Mutating a minibinder against a Phascolarctobacterium cold-shock protein

The target was a cold-shock protein from Phascolarctobacterium, or possibly one domain of it.

Target sequence: MFLIGKIRWFRDDKGFGFIARRWGPDIYVHYASVQAEGYRTLHKGQHVCFEIARGKKGLVAINVLPLDMLPLDDPQTADIAANMADFEFL

Starting minibinder sequence: MKKVTINVARDEGDVKASVYVNGKSTAIESKDKQEIVEFIKKEISGVKPELVEKNGESYIPVYDEKTGEELAEINLDEDEDEDNWTQYVIYVEQ

Computed backbone of the complex, before any changes:
Amino acid sequence: MFLIGKIRWFRDDKGFGFIARRWGPDIYVHYASVQAEGYRTLHKGQHVCFEIARGKKGLVAINVLPLDMLPLDDPQTADIAANMADFEFL
Amino acid sequence: MKKVTINVARDEGDVKASVYVNGKSTAIESKDKQEIVEFIKKEISGVKPELVEKNGESYIPVYDEKTGEELAEINLDEDEDEDNWTQYVIYVEQ
Repeated sequence: MFLIGKIRWFRDDKGFGFIARRWGPDIYVHYASVQAEGYRTLHKGQHVCFEIARGKKGLVAINVLPLDMLPLDDPQTADIAANMADFEFL
Repeated sequence: MKKVTINVARDEGDVKASVYVNGKSTAIESKDKQEIVEFIKKEISGVKPELVEKNGESYIPVYDEKTGEELAEINLDEDEDEDNWTQYVIYVEQ
């Protein structure tokens, strides 16, 4: 199940940060969970879609995809972008 | 009891913290450890956070105001941990 959030902050030197959501705690994100080829950093204010998994220290983001990198001409990704209702409240 | 989630990350004396409680997420970034204590007290009703600094270590024990129980000890110092963040889940008497 994909969720939408906004990067609250991201540490480039350690490759991790947190995603703010409308509903729920902030979620840890590591650059290794970003699904875009060659995309290894995230930026404060950037909108992402992601799924939640259980990690060692708590809930973490997986299958992270920045929304500005979505290939919206691809039918498979258009449904992800259409589910963007939550990020306007962050 | 009310569930509260606290995320704390540490970077060269800077603390980034967020609190999720009562359906609302709030956050702070500060190099002033007392500001982090005041943020926790403001955002979480029913707790009594205190800053402790000794032997070069800094942490915030968080007590339940009604029971006196220590609900968490929030570490403010960087350590050898690769990510230098911790999530605390606490349950506060209402």

All structures here, and the direction of every change in binding, came from computation and were never checked by measurement.

The first candidate carried E82D, in a binder loop, and was predicted to leave binding about the same. The glutamate had only grazed the target's K14, whereas the shorter aspartate formed a salt bridge with the target's K57, as did the binder's D83. But the binder's E12 also came near the like-charged D13 of the target, perhaps offsetting the gain. The starting design remained the parent sequence.

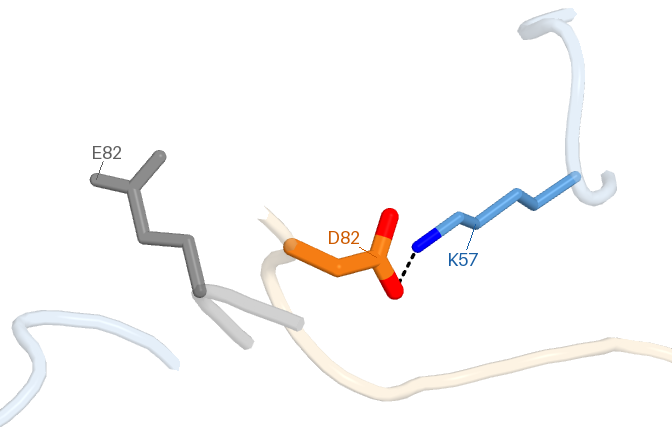
E82D beside the target's K57, with the old side chain in gray, the new one in orange and target residues in blue. These views use one predicted model apiece and draw its polar contacts as dashes; the text counts only contacts that most of the models share.

Next came Q87D, in the binder's eighth strand, with no appreciable change in predicted binding. Glutamine had brushed the target's D26, K57, G58 and L59, and aspartate stayed loosely against the last three. The binder's W85 lost its backbone hydrogen bond to the target's K57, at no evident cost. The mutation was not kept.

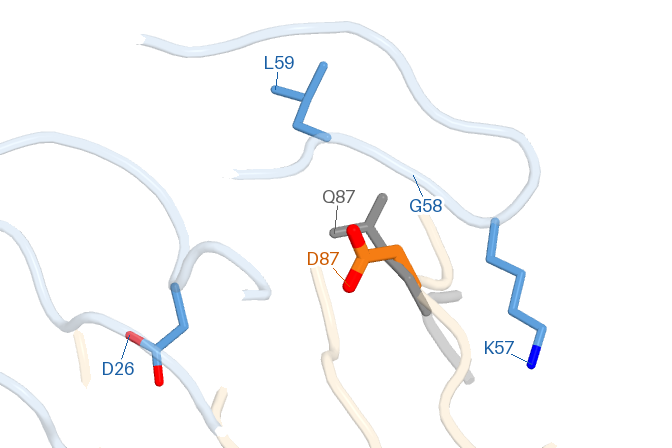
Q87D with the target's D26, K57, G58 and L59.

Q87A was predicted to diminish binding. Alanine made no lasting contact with the target, which suggests that even glutamine's light touch had been worth something.

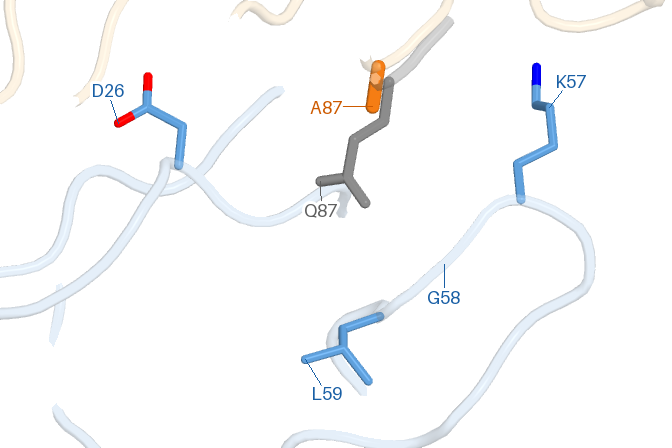
Q87A with the target's D26, K57, G58 and L59.

With Q87I, predicted binding also fell. Isoleucine only skimmed the target's K57. The binder's N7 lost its hydrogen bond to the backbone of the target's D26, and the binder's Y20 left the target's W23, while the shifts at the binder's D83 and E12 seen with E82D recurred. A branched, nonpolar side chain apparently suited this spot poorly.

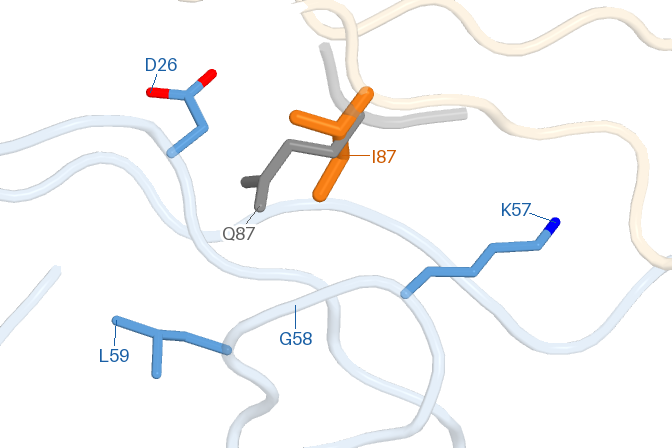
Q87I with the target's D26, K57, G58 and L59.

In the binder's first strand, N7D was predicted to diminish binding. Asparagine had rested against the target's F18 and hydrogen-bonded to the backbone of the target's D26. The aspartate could not be placed reliably, so any explanation is tentative, but it lacks the amide that can donate such a bond and would bring negative charge toward D26.

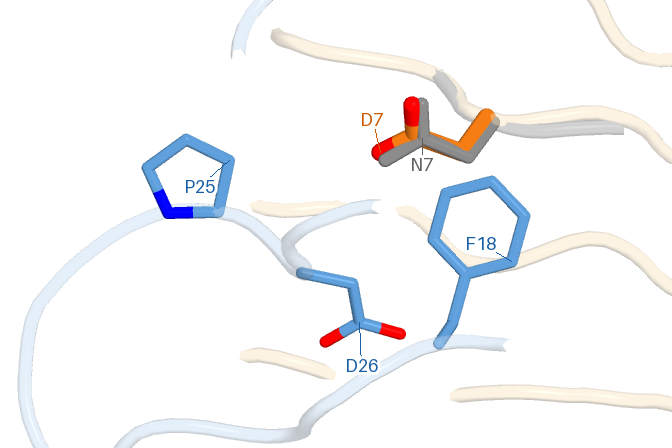
N7D with the target's F18, P25 and D26.

The candidate with Q87H was likewise computed to bind more weakly. Its modelled arrangement was too uncertain to show what replaced glutamine's light contacts, so the cause remained open.

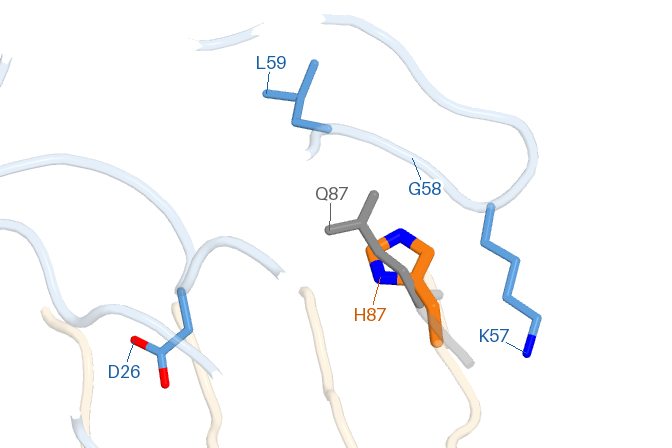
Q87H with the target's D26, K57, G58 and L59.

N7K was predicted to diminish binding sharply. Again there was no trustworthy geometry to compare with asparagine's contacts at the target's F18 and D26. Since both charges had fared badly here, the position probably needed a compact, neutral amide. The parent sequence was still the starting design.

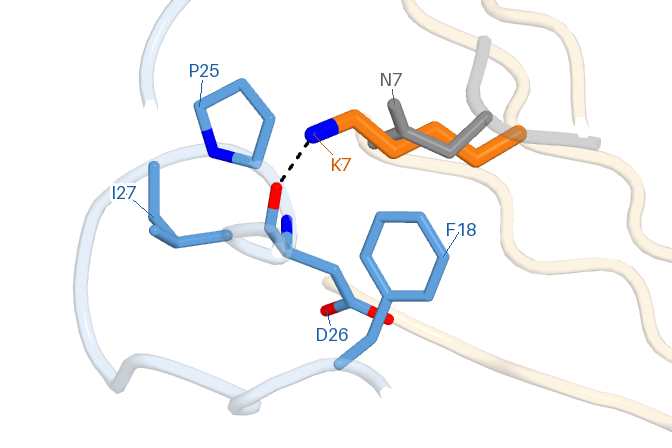
N7K with the target's F18, P25, D26 and I27.

K16E, in the binder's second strand, was predicted to boost binding. Lysine had lain against the target's W9. Glutamate kept that contact, added a hydrogen bond to W9 and formed a salt bridge with the target's R11, which the binder's D14 now also engaged. Removing a positive charge near that arginine plausibly helped.

Farther away, the binder's Q87 gained hydrogen bonds to the target's backbone at K57 and L59, while the binder's S18 and W85 lost theirs to the target's D26 and K57, respectively. This candidate became the parent sequence.

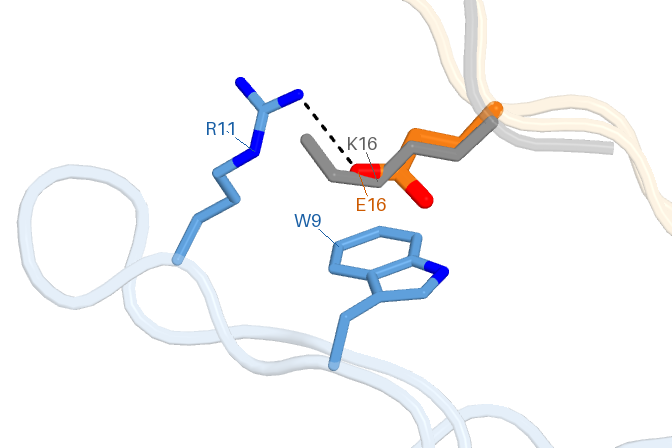
K16E with the target's W9 and R11.

On this new parent, Q87E was predicted to diminish binding. Glutamine now sat against the target's G58, pairing its own backbone with that of the target's K57 and hydrogen-bonding to the backbone of L59. Glutamate merely brushed these residues. The binder's W85 regained its bond to K57, but the binder's N7 lost its bond to the target's D26. Glutamate has glutamine's shape without its side-chain hydrogen-bond donor, which may explain the loosening.

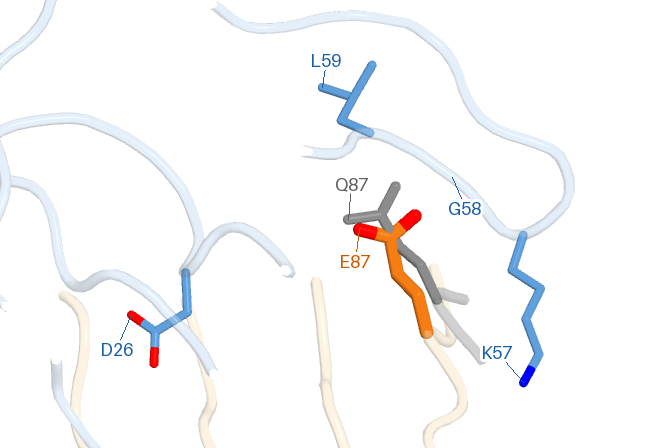
Q87E with the target's D26, K57, G58 and L59.

Weaker binding was also the prediction for T5S, in the binder's first strand. Serine still met the target's P25, as threonine had, but the binder's D11 no longer nestled against the target's R11. Threonine's extra methyl group may have filled space or steadied the strand, though the contacts did not settle this.

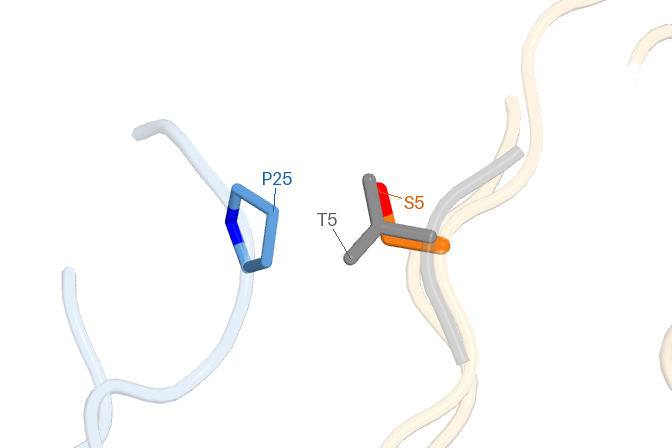
T5S with the target's P25.

A27Y, in the binder's third strand, was predicted to boost binding. Alanine had touched only the target's R8, whereas tyrosine reached both R8 and W9. An aromatic ring offers a broad face to an arginine or a tryptophan, and that added surface probably accounted for the gain. The parent sequence now carried K16E and A27Y.

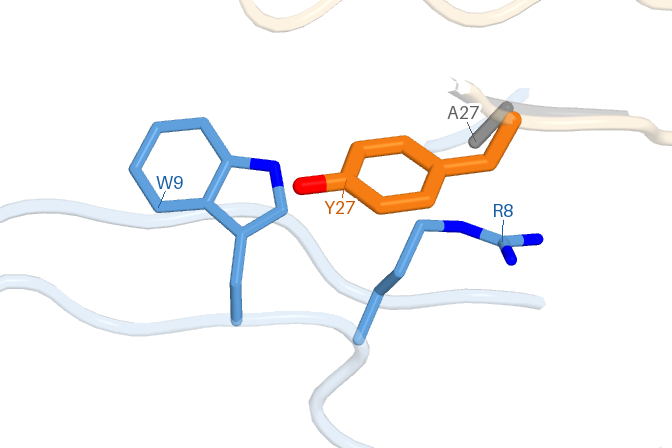
A27Y with the target's R8 and W9.

Q87E was then tried on this parent, and once more it diminished predicted binding. Glutamine's hydrogen bonds to the target's K57 and L59 and its close fit with G58 gave way to glancing contacts, and the binder's N7 again let go of the target's D26. Aspartate had been tolerated here, but before those bonds had formed, so the cost seemed to lie in losing them more than in charge alone.

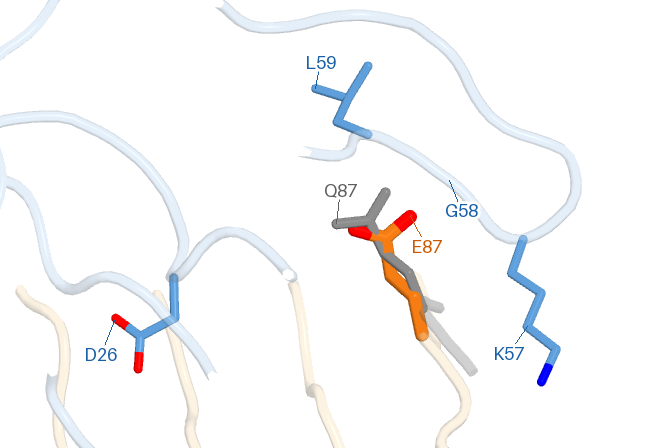
Q87E on the parent with A27Y, shown with the target's D26, K57, G58 and L59.

S25H, in the binder's third strand, was predicted to diminish binding. Histidine preserved serine's hydrogen bonds to the target's R8 and D26 and also pressed against both residues. However, the binder's nearby Y27 lost contact with the target's W9, so the larger ring may have gained its contacts at a neighbor's expense.

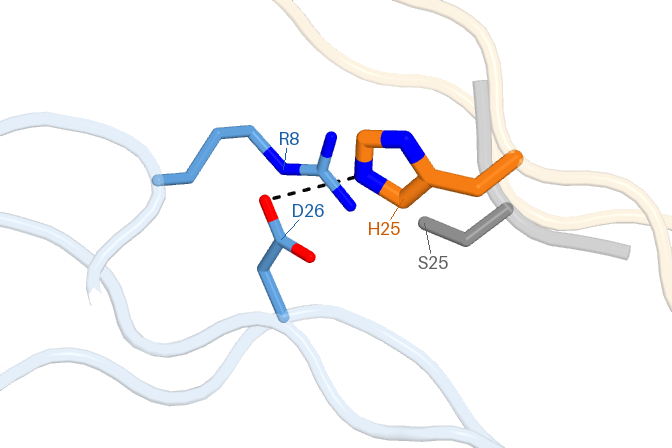
S25H with the target's R8 and D26.

For S18F, in the binder's second strand, the prediction was a large drop in binding. Serine had just grazed the target's D26, while phenylalanine lay against the target's R8 and F18. Meanwhile the binder's A9 came away from the target's W9, and hydrogen bonds vanished between the binder's E16 and W9 and between the binder's S25 and R8. The ring seemed to act as a wedge.

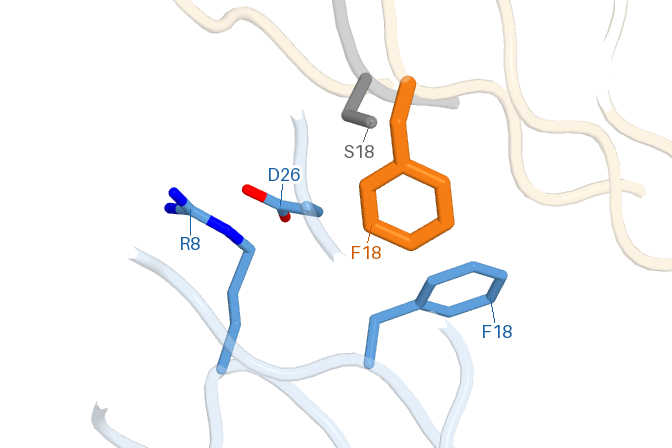
S18F with the target's R8, F18 and D26.

S18D was predicted to diminish binding too, though less severely. Where serine had made slight contact, aspartate sat directly against the target's D26, bringing like charges together. Along with the phenylalanine result, this suggested room only for something small and uncharged.

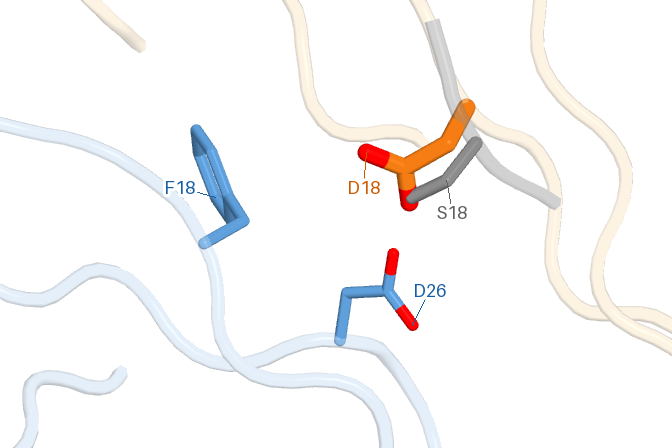
S18D with the target's F18 and D26.

The candidate with E16F was predicted to boost binding. Phenylalanine gave up glutamate's hydrogen bond to the target's W9 and its salt bridge with R11, and instead lay against both side chains. The binder's E12 picked up a salt bridge with R11, though it also approached the target's D13, and the binder's E78 lost its salt bridge with the target's K14.

So negative charge was not required at position 16. Lysine probably fared worst because of its positive charge, and phenylalanine best because its ring complemented tryptophan and arginine while neighboring acids supplied the salt bridges. The mutation was kept.

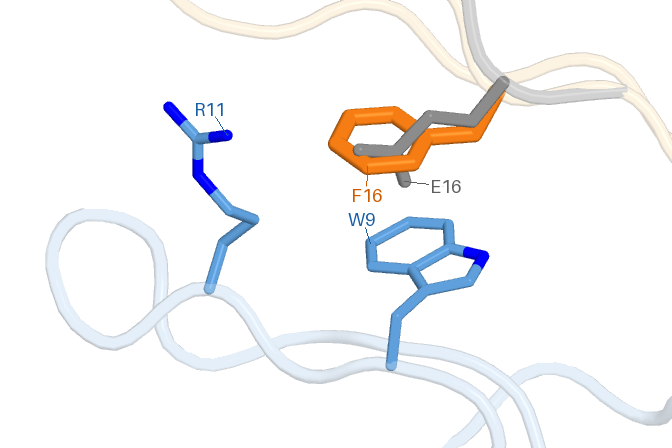
E16F with the target's W9 and R11.

That candidate was the best overall. It differed from the start by K16F and A27Y, was predicted to bind far more strongly, and had a confidently modelled interface.

Final minibinder sequence: MKKVTINVARDEGDVFASVYVNGKSTYIESKDKQEIVEFIKKEISGVKPELVEKNGESYIPVYDEKTGEELAEINLDEDEDEDNWTQYVIYVEQ

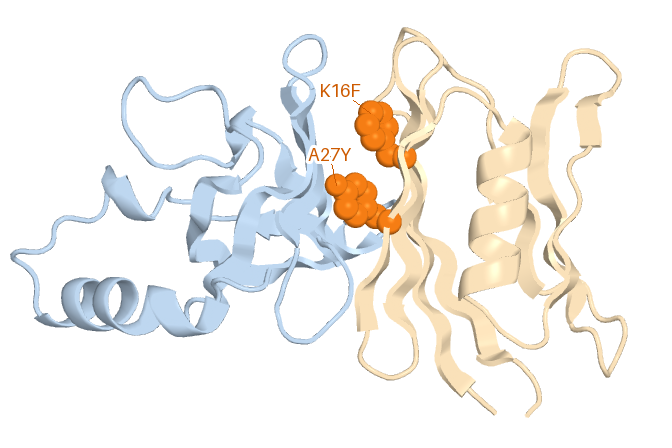
The whole final complex, with the target in pale blue, the binder in pale orange and the side chains that differ from the start as orange spheres.

What the predictions favored against this target was, first, aromatic side chains by its R8, W9 and R11. In the final model the binder's F16 covered W9 and R11, and its Y27 lay against R8, though no longer against W9. The binder's acidic D11, E12 and D14 paired with R11, with D11 also reaching the target's K14.

Around the target's F18, P25 and D26, the predictions favored modest, uncharged binder residues: threonine at 5, asparagine at 7, and serine at 18 and 25. Toward the target's K57 to L59 they favored glutamine at binder position 87, bonding to the backbone. Other binder residues contributed contacts but were never varied, including W85 against the target's F18, Y28, K57, G58 and V60, D83 at Y28, and Y20 at G24 and P25.

The predictions argued against lysine at binder position 16, either charge at 7, an acid at 18, rings at 18 or 25, and trimming threonine 5. At 87, no replacement improved on glutamine. Added bulk was favored only where the neighboring contacts largely survived it.